# Mutating a minibinder against a cupin's β-sheet

A tryptophan lay among the β-strands of the binding site, with a phenylalanine, a threonine and several aliphatic side chains for company. The target was a cupin type-2 domain-containing protein from Actinomycetes, and its partner was a 75-residue minibinder. All structures here were modelled, so every effect on binding should be read as a prediction rather than a measurement.

Target sequence: MSASTAPVSAVDLAAGEIDEGVAVDVPDAGEGVGVTFREITLAPGASTGVHCHHGQLIAVVQAGALTHYADTHPGGVRVYAAGEAIIEGAYYPHEGVNEGEEPVVLWVTYIIPEGEPLAETDLARCDP

Starting binder: ESFSFKVNVEGLTEKQKAALVGQLVAYAAKIEPKRLVPRDDKTADIEDVDGNRYRVTYEVDEENFIIKAELERTN

The two are predicted to dock like this:
């Protein structure tokens, strides 16, 4: 929601769609689902703010450690270190904070219905 | 198991490509990853929350923005 200390930056690195597959058990690629790949950097103290998504994200921590606040975690919080994967399911409010002293770098793949924003900050839309 | 994606990966490093492909394969295969290790040799290794391990290998057709990937259980 608010970056009150240090900036969060995001660079869109790739975009696409899930095409129809030739898998033996999954022949159809979903139309209407967009794919976006981003590198997100959080400076020490930075926060993504509380938000949700209209689809699924898979992120991998490439540097630093991300403190991830969400009610889906035991105790409401989990720290993800380099190499660990983060899954953010549709419509669960969460917040990522860099509570360490080094930059956090994430590589994030967004799998979101076409026409929806990558991140939803209107939390009333996180309870469909 | 095989997967196909249409994604323009021009300008990505080899590890960034591997991360993207690994994440897409995990999604398509309904794997809940705990760790995902992108490599610079067109592979990515995945460990899921249940301890199953997988290797993703892929090829990129950058002119047509097509990625063909294979997923193999390794344990």
């Amino acid at each position: 929601m608010s970056a009150s200390t240090a900036p969060v930056s995001a660079v869109d690195l790739a975009a696409g769609e899930i095409d129809e597959g030739v898998a033996v058990d999954v022949p159809d690629a979903g139309e209407g689902v967009g794919v976006t790949f981003r590198e997100i950097t959080l400076a020490p103290g930075a926060s993504t703010g509380v938000h949700c998504h209209h689809g699924q994200l898979i992120a991998v921590v490439q540097a630093g450690a991300l403190t991830h606040y969400a009610d889906t975690h035991p105790g409401g919080v989990r720290v993800y270190a380099a190499g660990e994967a983060i899954i953010e399911g549709a419509y669960y409010p969460h917040e990522g904070v860099n509570e360490g002293e080094e930059p956090v770098v994430l590589w994030v793949t967004y799998i979101i219905p076409e026409g929806e924003p990558l991140a939803e900050t209107d939390l009333a839309r996180c309870d469909p | 198991e095989s997967f196909s994606f249409k994604v323009n990966v021009e300008g990505l490093t080899e590890k960034q490509k591997a991360a993207l492909v690994g994440q897409l394969v995990a999604y398509a295969a309904k794997i809940e990853p705990k760790r995902l290790v992108p490599r610079d040799d067109k592979t990515a290794d995945i460990e899921d929350v249940d301890g199953n391990r997988y290797r993703v290998t892929y090829e990129v057709d950058e002119e047509n923005f097509i990625i063909k990937a294979e997923l193999e259980r390794t344990n």

The binder's first helix lay across target Trp107, Phe37 and Thr109. Two other segments paired with the target through backbone hydrogen bonds: binder Lys6 and Asn8 with target Glu17 and Ala15, and binder Lys34 and Leu36 with target Ala85 and Gly83. Each candidate was made by mutating the best binder so far, the incumbent, and was compared with it.

## P33D

Binder Pro33, in the loop before the second strand, rested against target Ala85 and Ile87. After its mutation to aspartate, predicted binding was reduced, and the starting design remained the incumbent. Asp33 only grazed those residues and target Ile58. A carboxylate was probably a poor substitute for a nonpolar ring on this greasy patch.

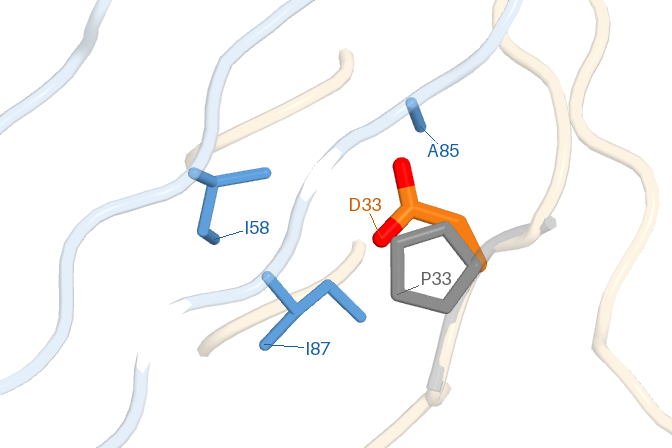
P33D beside target Ile58, Ala85 and Ile87, with the old side chain gray, the new one orange and target residues blue. Dashes in these pictures mark polar contacts in a single prediction; the discussion ignores those that don't recur across predictions.

## L12Y, L24I and K34P

Binder Leu12 touched target Leu13, Ala14 and Phe37, Leu24 met target Val35 and Thr109, and Lys34 paired with the backbone of target Ala85. Evaluated together, the three mutations badly hurt predicted binding and were dropped. No reliable pose emerged. Proline lacks an amide hydrogen and may have disturbed the strand pairing, although either companion could have contributed.

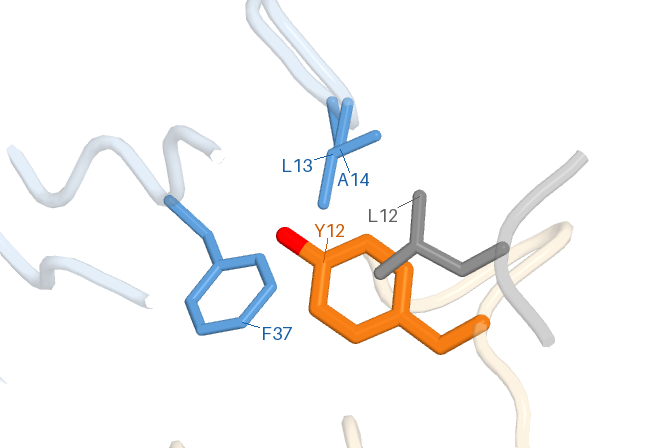
L12Y with target Leu13, Ala14 and Phe37.

## E10L

Glu10, in a binder loop, only brushed target Leu13. With leucine there, computed affinity roughly matched the incumbent's, and the mutation was not kept. Leu10 made the same glancing contact, suggesting that this position offered little opportunity to bury a hydrophobic side chain.

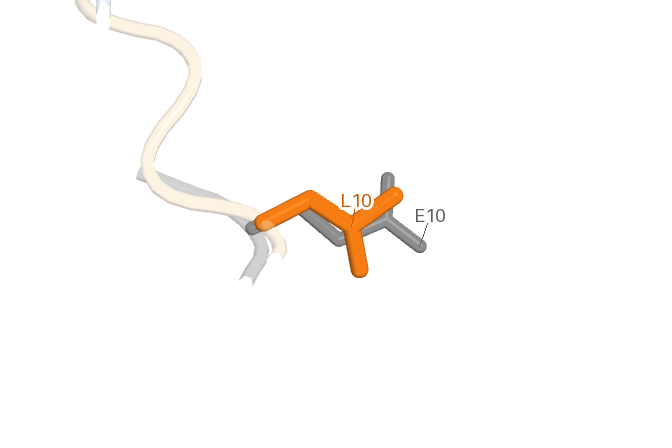
E10L, with no target residue near enough to draw.

## L12K

This candidate put lysine in place of binder Leu12, the loop residue nestled against target Leu13, Ala14 and Phe37. The predicted effect on target engagement was a large reduction, and the incumbent stood. The binder could no longer be placed with confidence. Burying a charge among three nonpolar neighbours would mean shedding water without compensation, a likely explanation.

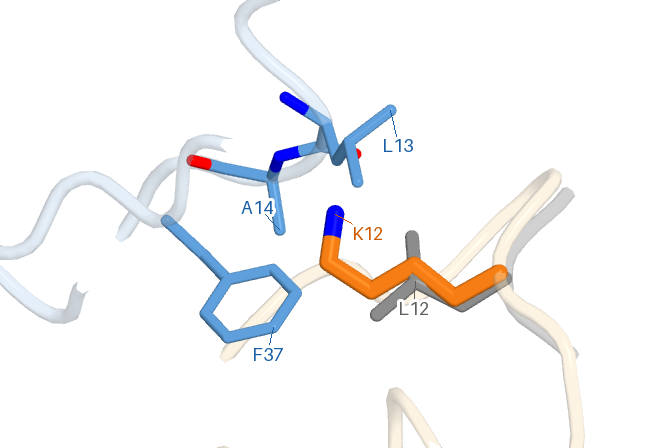
L12K laid onto the earlier design's pose, with target Leu13, Ala14 and Phe37.

## S4K, L12F and L20F

Binder Ser4, on the first strand, skimmed target Asp19. Leu12 occupied its nonpolar patch, and helical Leu20 touched target Phe37 and Thr109. The triple mutant was predicted to perform worse than the incumbent and was set aside.

Both phenylalanines kept the leucines' partners, Phe20 added target Val35, and Lys4 grazed target Glu20, Gly21 and Val22. However, binder Lys6 and Asn8 lost their backbone hydrogen bonds, and Leu24 lost target Val35. The larger rings may have pushed the first strand out of position, though their effect was not separated from that of S4K.

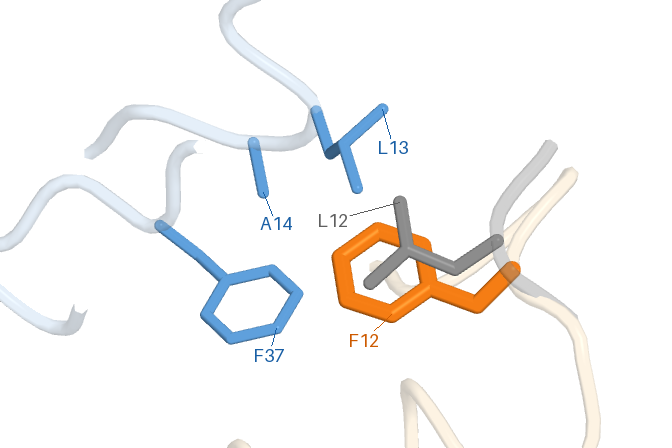
L12F with target Leu13, Ala14 and Phe37.

## Q23K

From the binder's helix, Gln23 hydrogen-bonded to target Thr109 and to the backbones of target Ile58 and Trp107, while fitting against Ile58, Val60 and Thr109. The lysine variant was predicted to engage the target far less strongly than the incumbent, which stayed. It gave no trustworthy pose. Glutamine's amide both donates and accepts hydrogen bonds, whereas lysine's charged tip only donates, so it probably could not satisfy the same partners.

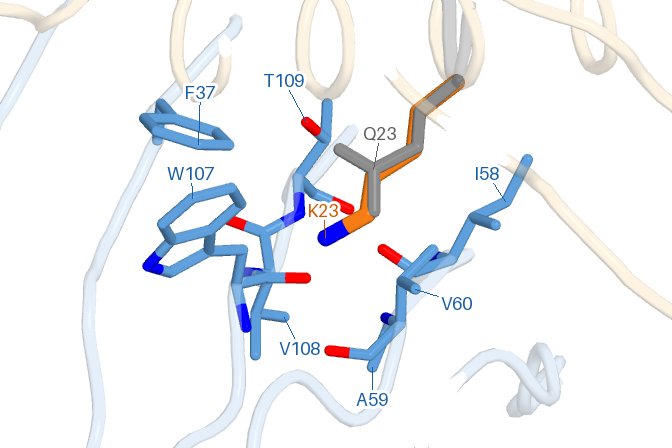
Q23K laid onto the earlier design's pose, with target Phe37, Ile58, Ala59, Val60, Trp107, Val108 and Thr109.

## V7R, Y27W and K34N

Binder Val7 lay against target Ala15 and Gly16, helical Tyr27 against target Ile18, Gln56 and Ile111, and Lys34 along the backbone of target Ala85. Predicted binding after these mutations fell steeply, and none was retained. The complex was too uncertain to interpret. Arginine or tryptophan might have crowded the interface, but no single cause could be identified.

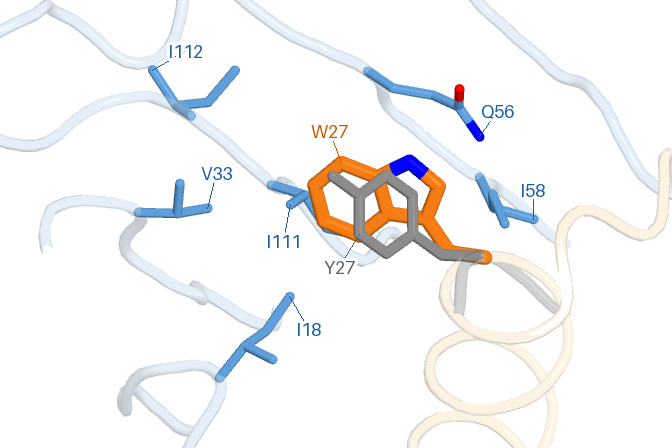
Y27W laid onto the earlier design's pose, with target Ile18, Val33, Gln56, Ile58, Ile111 and Ile112.

## L20V

Binder Leu20 reached from the helix to target Phe37 and Thr109. Shortening it to valine neither helped nor hurt predicted binding appreciably, so leucine stayed. Val20 kept Phe37 but lost Thr109, while binder Leu24 gained target Ile111. That neighbouring contact may have compensated for the shorter side chain.

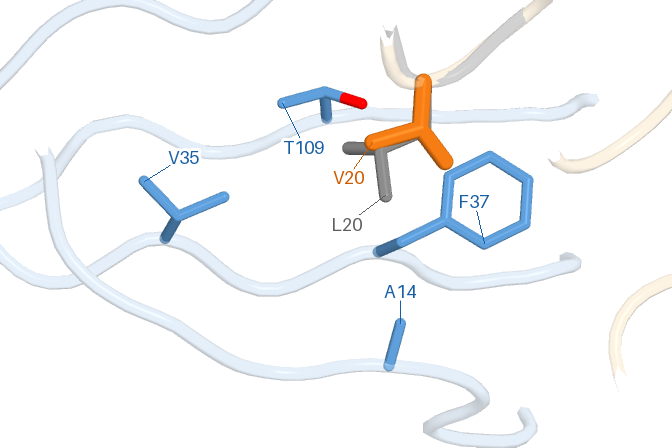
L20V with target Ala14, Val35, Phe37 and Thr109.

## E32Q

Binder Glu32 leaned from its loop onto target Ile87. With glutamine substituted, expected affinity was about level with that of the incumbent, which remained. Gln32 held the same contact, suggesting that the body of the side chain mattered more here than its charge.

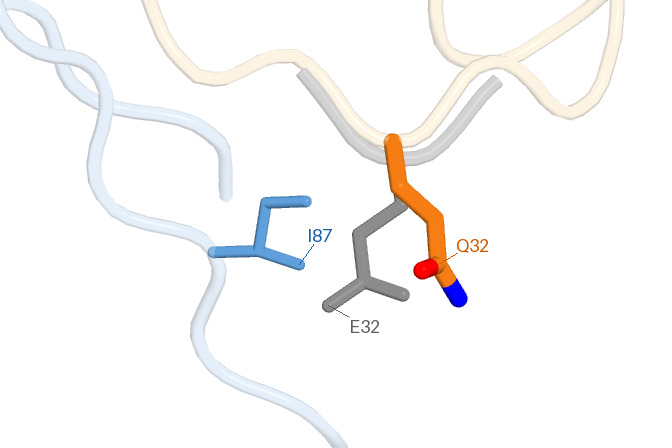
E32Q beside target Ile87.

## F5Y, Q16R and L20M

Binder Phe5 lightly touched target Glu17. Helical Gln16 lay against target Phe37 and Trp107 and hydrogen-bonded to Glu39, while binder Leu20 met target Phe37 and Thr109. The combined effect was reduced engagement in the prediction, and the candidate was discarded.

Arg16 kept both aromatic partners, added target Leu13 and formed a salt bridge with Glu39. Tyr5 brushed target Asp19. Met20 traded target Thr109 for Ala14, which binder Leu12 lost, and Leu24 gained target Ile111. Disturbed packing around Leu12 may have outweighed the salt bridge, although no mutation was tested alone.

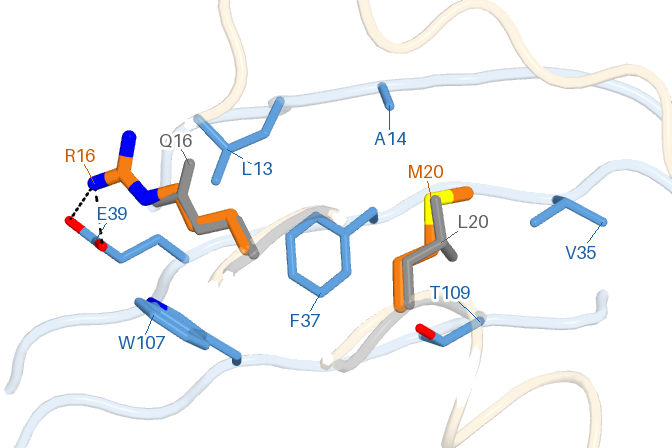
Q16R and L20M with target Leu13, Ala14, Val35, Phe37, Glu39, Trp107 and Thr109.

## P33Y

Tyrosine replaced binder Pro33, the compact ring against target Ala85 and Ile87. This form was predicted to perform far worse than the incumbent and was not adopted. No dependable binding mode was found. Considered alongside P33D, the result suggested that the loop needed proline's small nonpolar shape, its backbone constraint, or both.

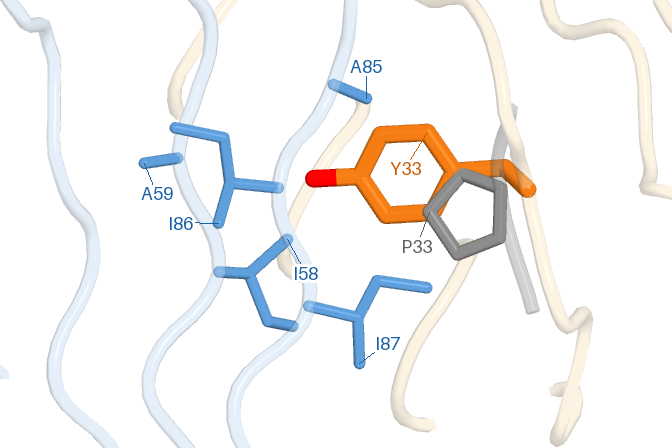
P33Y with target Ile58, Ala59, Ala85, Ile86 and Ile87.

## L24E

Leu24, on the binder's helix, covered target Val35 and Thr109. The glutamate variant was expected to engage the target much less strongly than the incumbent, so leucine was retained. Its placement was unresolved. The likely cost was pressing a carboxylate onto a largely nonpolar surface, on a target already rich in acidic residues.

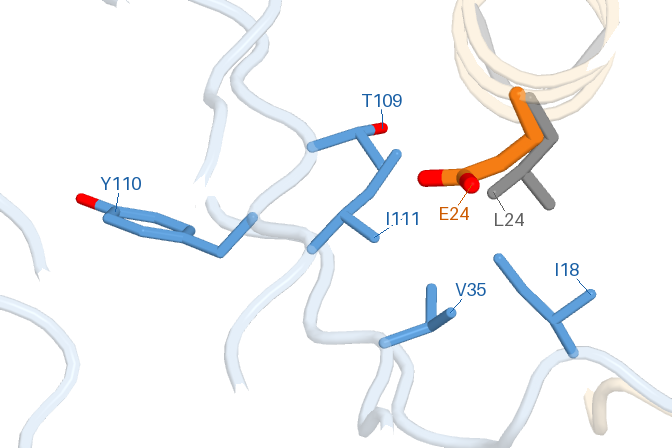
L24E laid onto the earlier design's pose, with target Ile18, Val35, Thr109, Tyr110 and Ile111.

## K15L, P33F and K68L

Binder Lys15 extended from the helix onto target Trp107, Pro33 met target Ala85 and Ile87, and Lys68, on the fifth strand, had no lasting target contact. Modelled binding after these mutations was greatly reduced, leaving the incumbent in place. No convincing pose remained. P33F was the natural suspect given the tyrosine result, but the leucines could not be cleared.

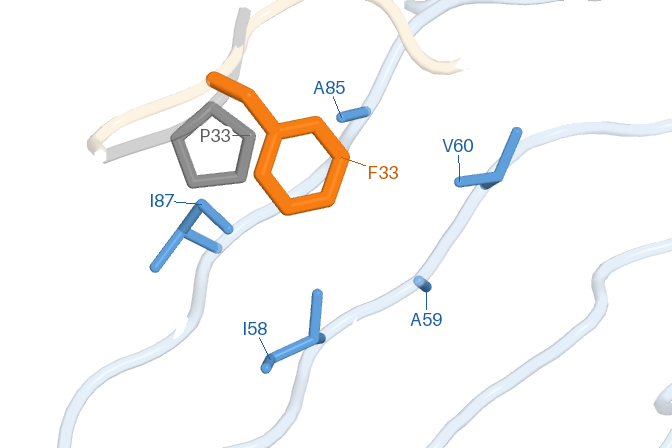
P33F with target Ile58, Ala59, Val60, Ala85 and Ile87.

## F65E

Binder Phe65 sat in a loop without any consistent contact with the target. Its mutation to glutamate greatly helped predicted binding, and this candidate became the incumbent. Glu65 made no consistent contact either, and binder Tyr27 lost target Ile18, so the contacts did not explain the gain. Perhaps a polar residue suited the binder's own loop better.

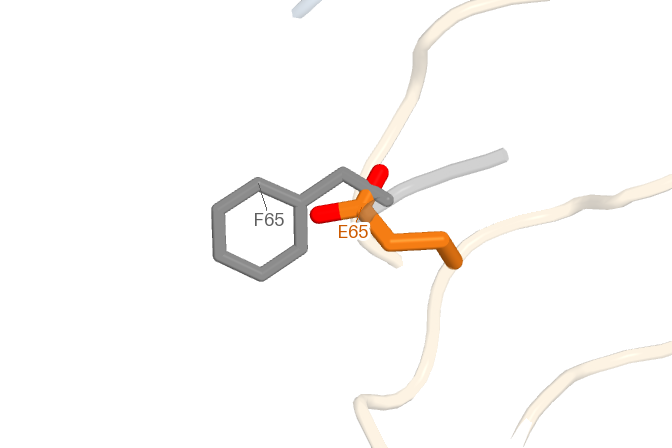
F65E, with no target residue near enough to draw.

## V7A, L12F and L20I

In the new incumbent, Val7 touched target Gly16 and Val35, Leu12 met target Leu13, Ala14 and Phe37, and Leu20 met target Phe37 and Thr109. With all three mutated, computed affinity decreased sharply, and the candidate was dropped. It had no reliable pose. Reshaping three hydrophobic contacts together may have spoiled the fit. L12F had now appeared in two losing combinations, though never alone.

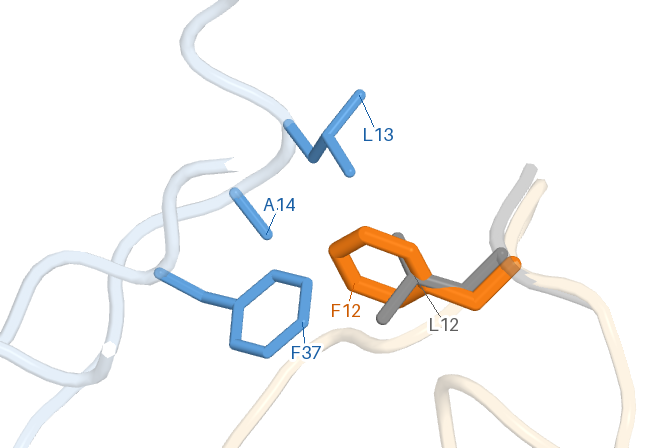
L12F beside target Leu13, Ala14 and Phe37.

## N8D, K15E and V37T

Binder Asn8 by now only grazed target Ala14 and Ala15. Lys15 rested on target Trp107, and Val37, on the binder's second strand, had no persistent target partner. The predicted effect was improved engagement, and all three mutations joined F65E in the incumbent.

Asp8 restored the backbone hydrogen bond to target Ala15, Glu15 stayed against Trp107, and Thr37 remained uninvolved. Binder Leu36 lost target Val60. Better backbone pairing was a plausible benefit, but the credit belonged to the set.

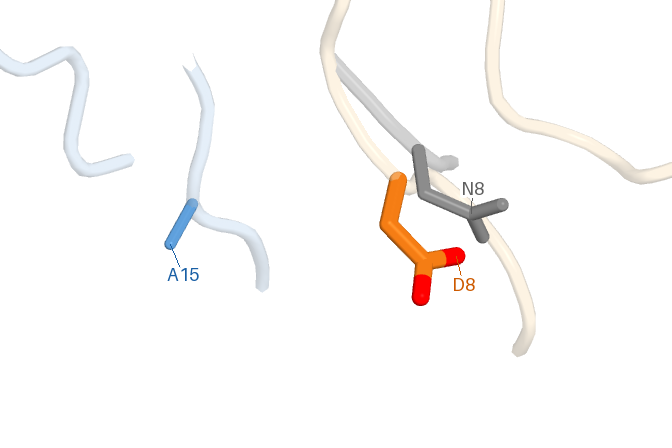
N8D beside target Ala15.

## D8N, K30G and R35K

Binder Asp8 paired with target Ala15, and loop residue Lys30 brushed target Ala23. Binder Arg35 lay against target Gly83 and hydrogen-bonded to the backbone of Ala82. This form performed on a par with the incumbent in the prediction and was not carried forward.

Asn8 lost its hydrogen bond, Gly30 had no regular contact, and Lys35 merely skimmed target Gly83, Glu84 and Ala85. The lost interactions may have contributed little, or opposing effects may have cancelled.

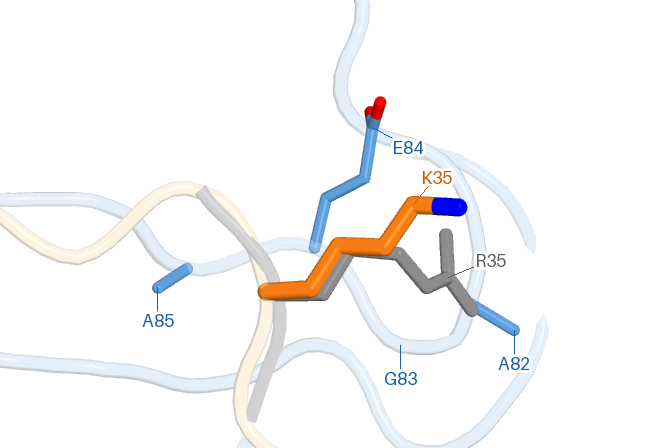
R35K with target Ala82, Gly83, Glu84 and Ala85.

## E1Q, V21A and E63K

Binder Glu1 on the first strand, Val21 on the helix and Glu63 in a loop all lacked sustained target contacts. The variant was predicted to engage the target more strongly than the incumbent and replaced it. The new residues also stayed off the interface, while binder Gln16 gained target Leu13. A subtle adjustment of the fold was possible, but the contacts offered no clear explanation.

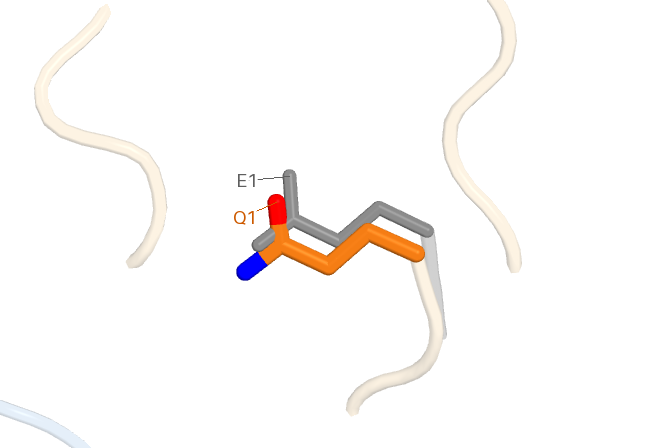
E1Q, with no target residue near enough to draw.

## K6S, E32A and P33A

Binder Lys6 now held target Glu17 through a backbone hydrogen bond, side-chain packing and a salt bridge. Glu32 touched target Ile87, and Pro33 touched target Ala85 and Ile87. Predicted binding after these mutations was far weaker, and the incumbent stood. No credible pose was obtained. Smaller side chains may have loosened both paired segments at once, though their separate effects were unknown.

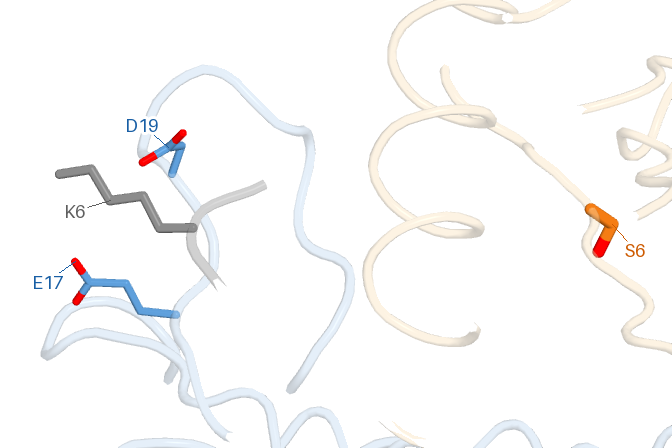
K6S laid onto the earlier design's pose, with target Glu17 and Asp19.

## The resulting binder

The best design carried E1Q, N8D, K15E, V21A, V37T, E63K and F65E. It was predicted to bind far better than the starting binder, with a confidently modelled interface.

Final binder: QSFSFKVDVEGLTEEQKAALAGQLVAYAAKIEPKRLTPRDDKTADIEDVDGNRYRVTYEVDEKNEIIKAELERTN

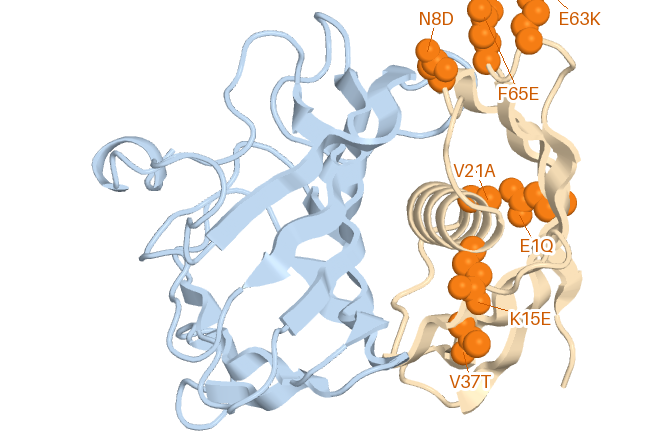
The final complex, with the target pale blue, the binder pale orange and side chains that differ from the start as orange spheres.

## What this target wants from a binder

The predictions favored hydrophobic packing around a precise polar anchor. The clearest evidence supported binder Gln23 for its hydrogen-bonding amide, Leu12 and Leu24 for their nonpolar contacts, and compact Pro33 against target Ala85 and Ile87. Binder Glu15, Gln16, Ala19 and Pro38 covered target Trp107, while binder positions 6, 8, 34 and 36 supplied backbone pairing. Position 20 tolerated valine, and position 32 tolerated glutamine.

The changes to avoid were lysine at binder position 12 or 23, an acidic residue at 24 or 33, and an aromatic ring at 33. Extra bulk or a new salt bridge did not ensure a predicted gain when other contacts were lost. The favored designs preserved the central side chains and changed peripheral ones, most strikingly by exchanging a loop phenylalanine outside the interface for glutamate.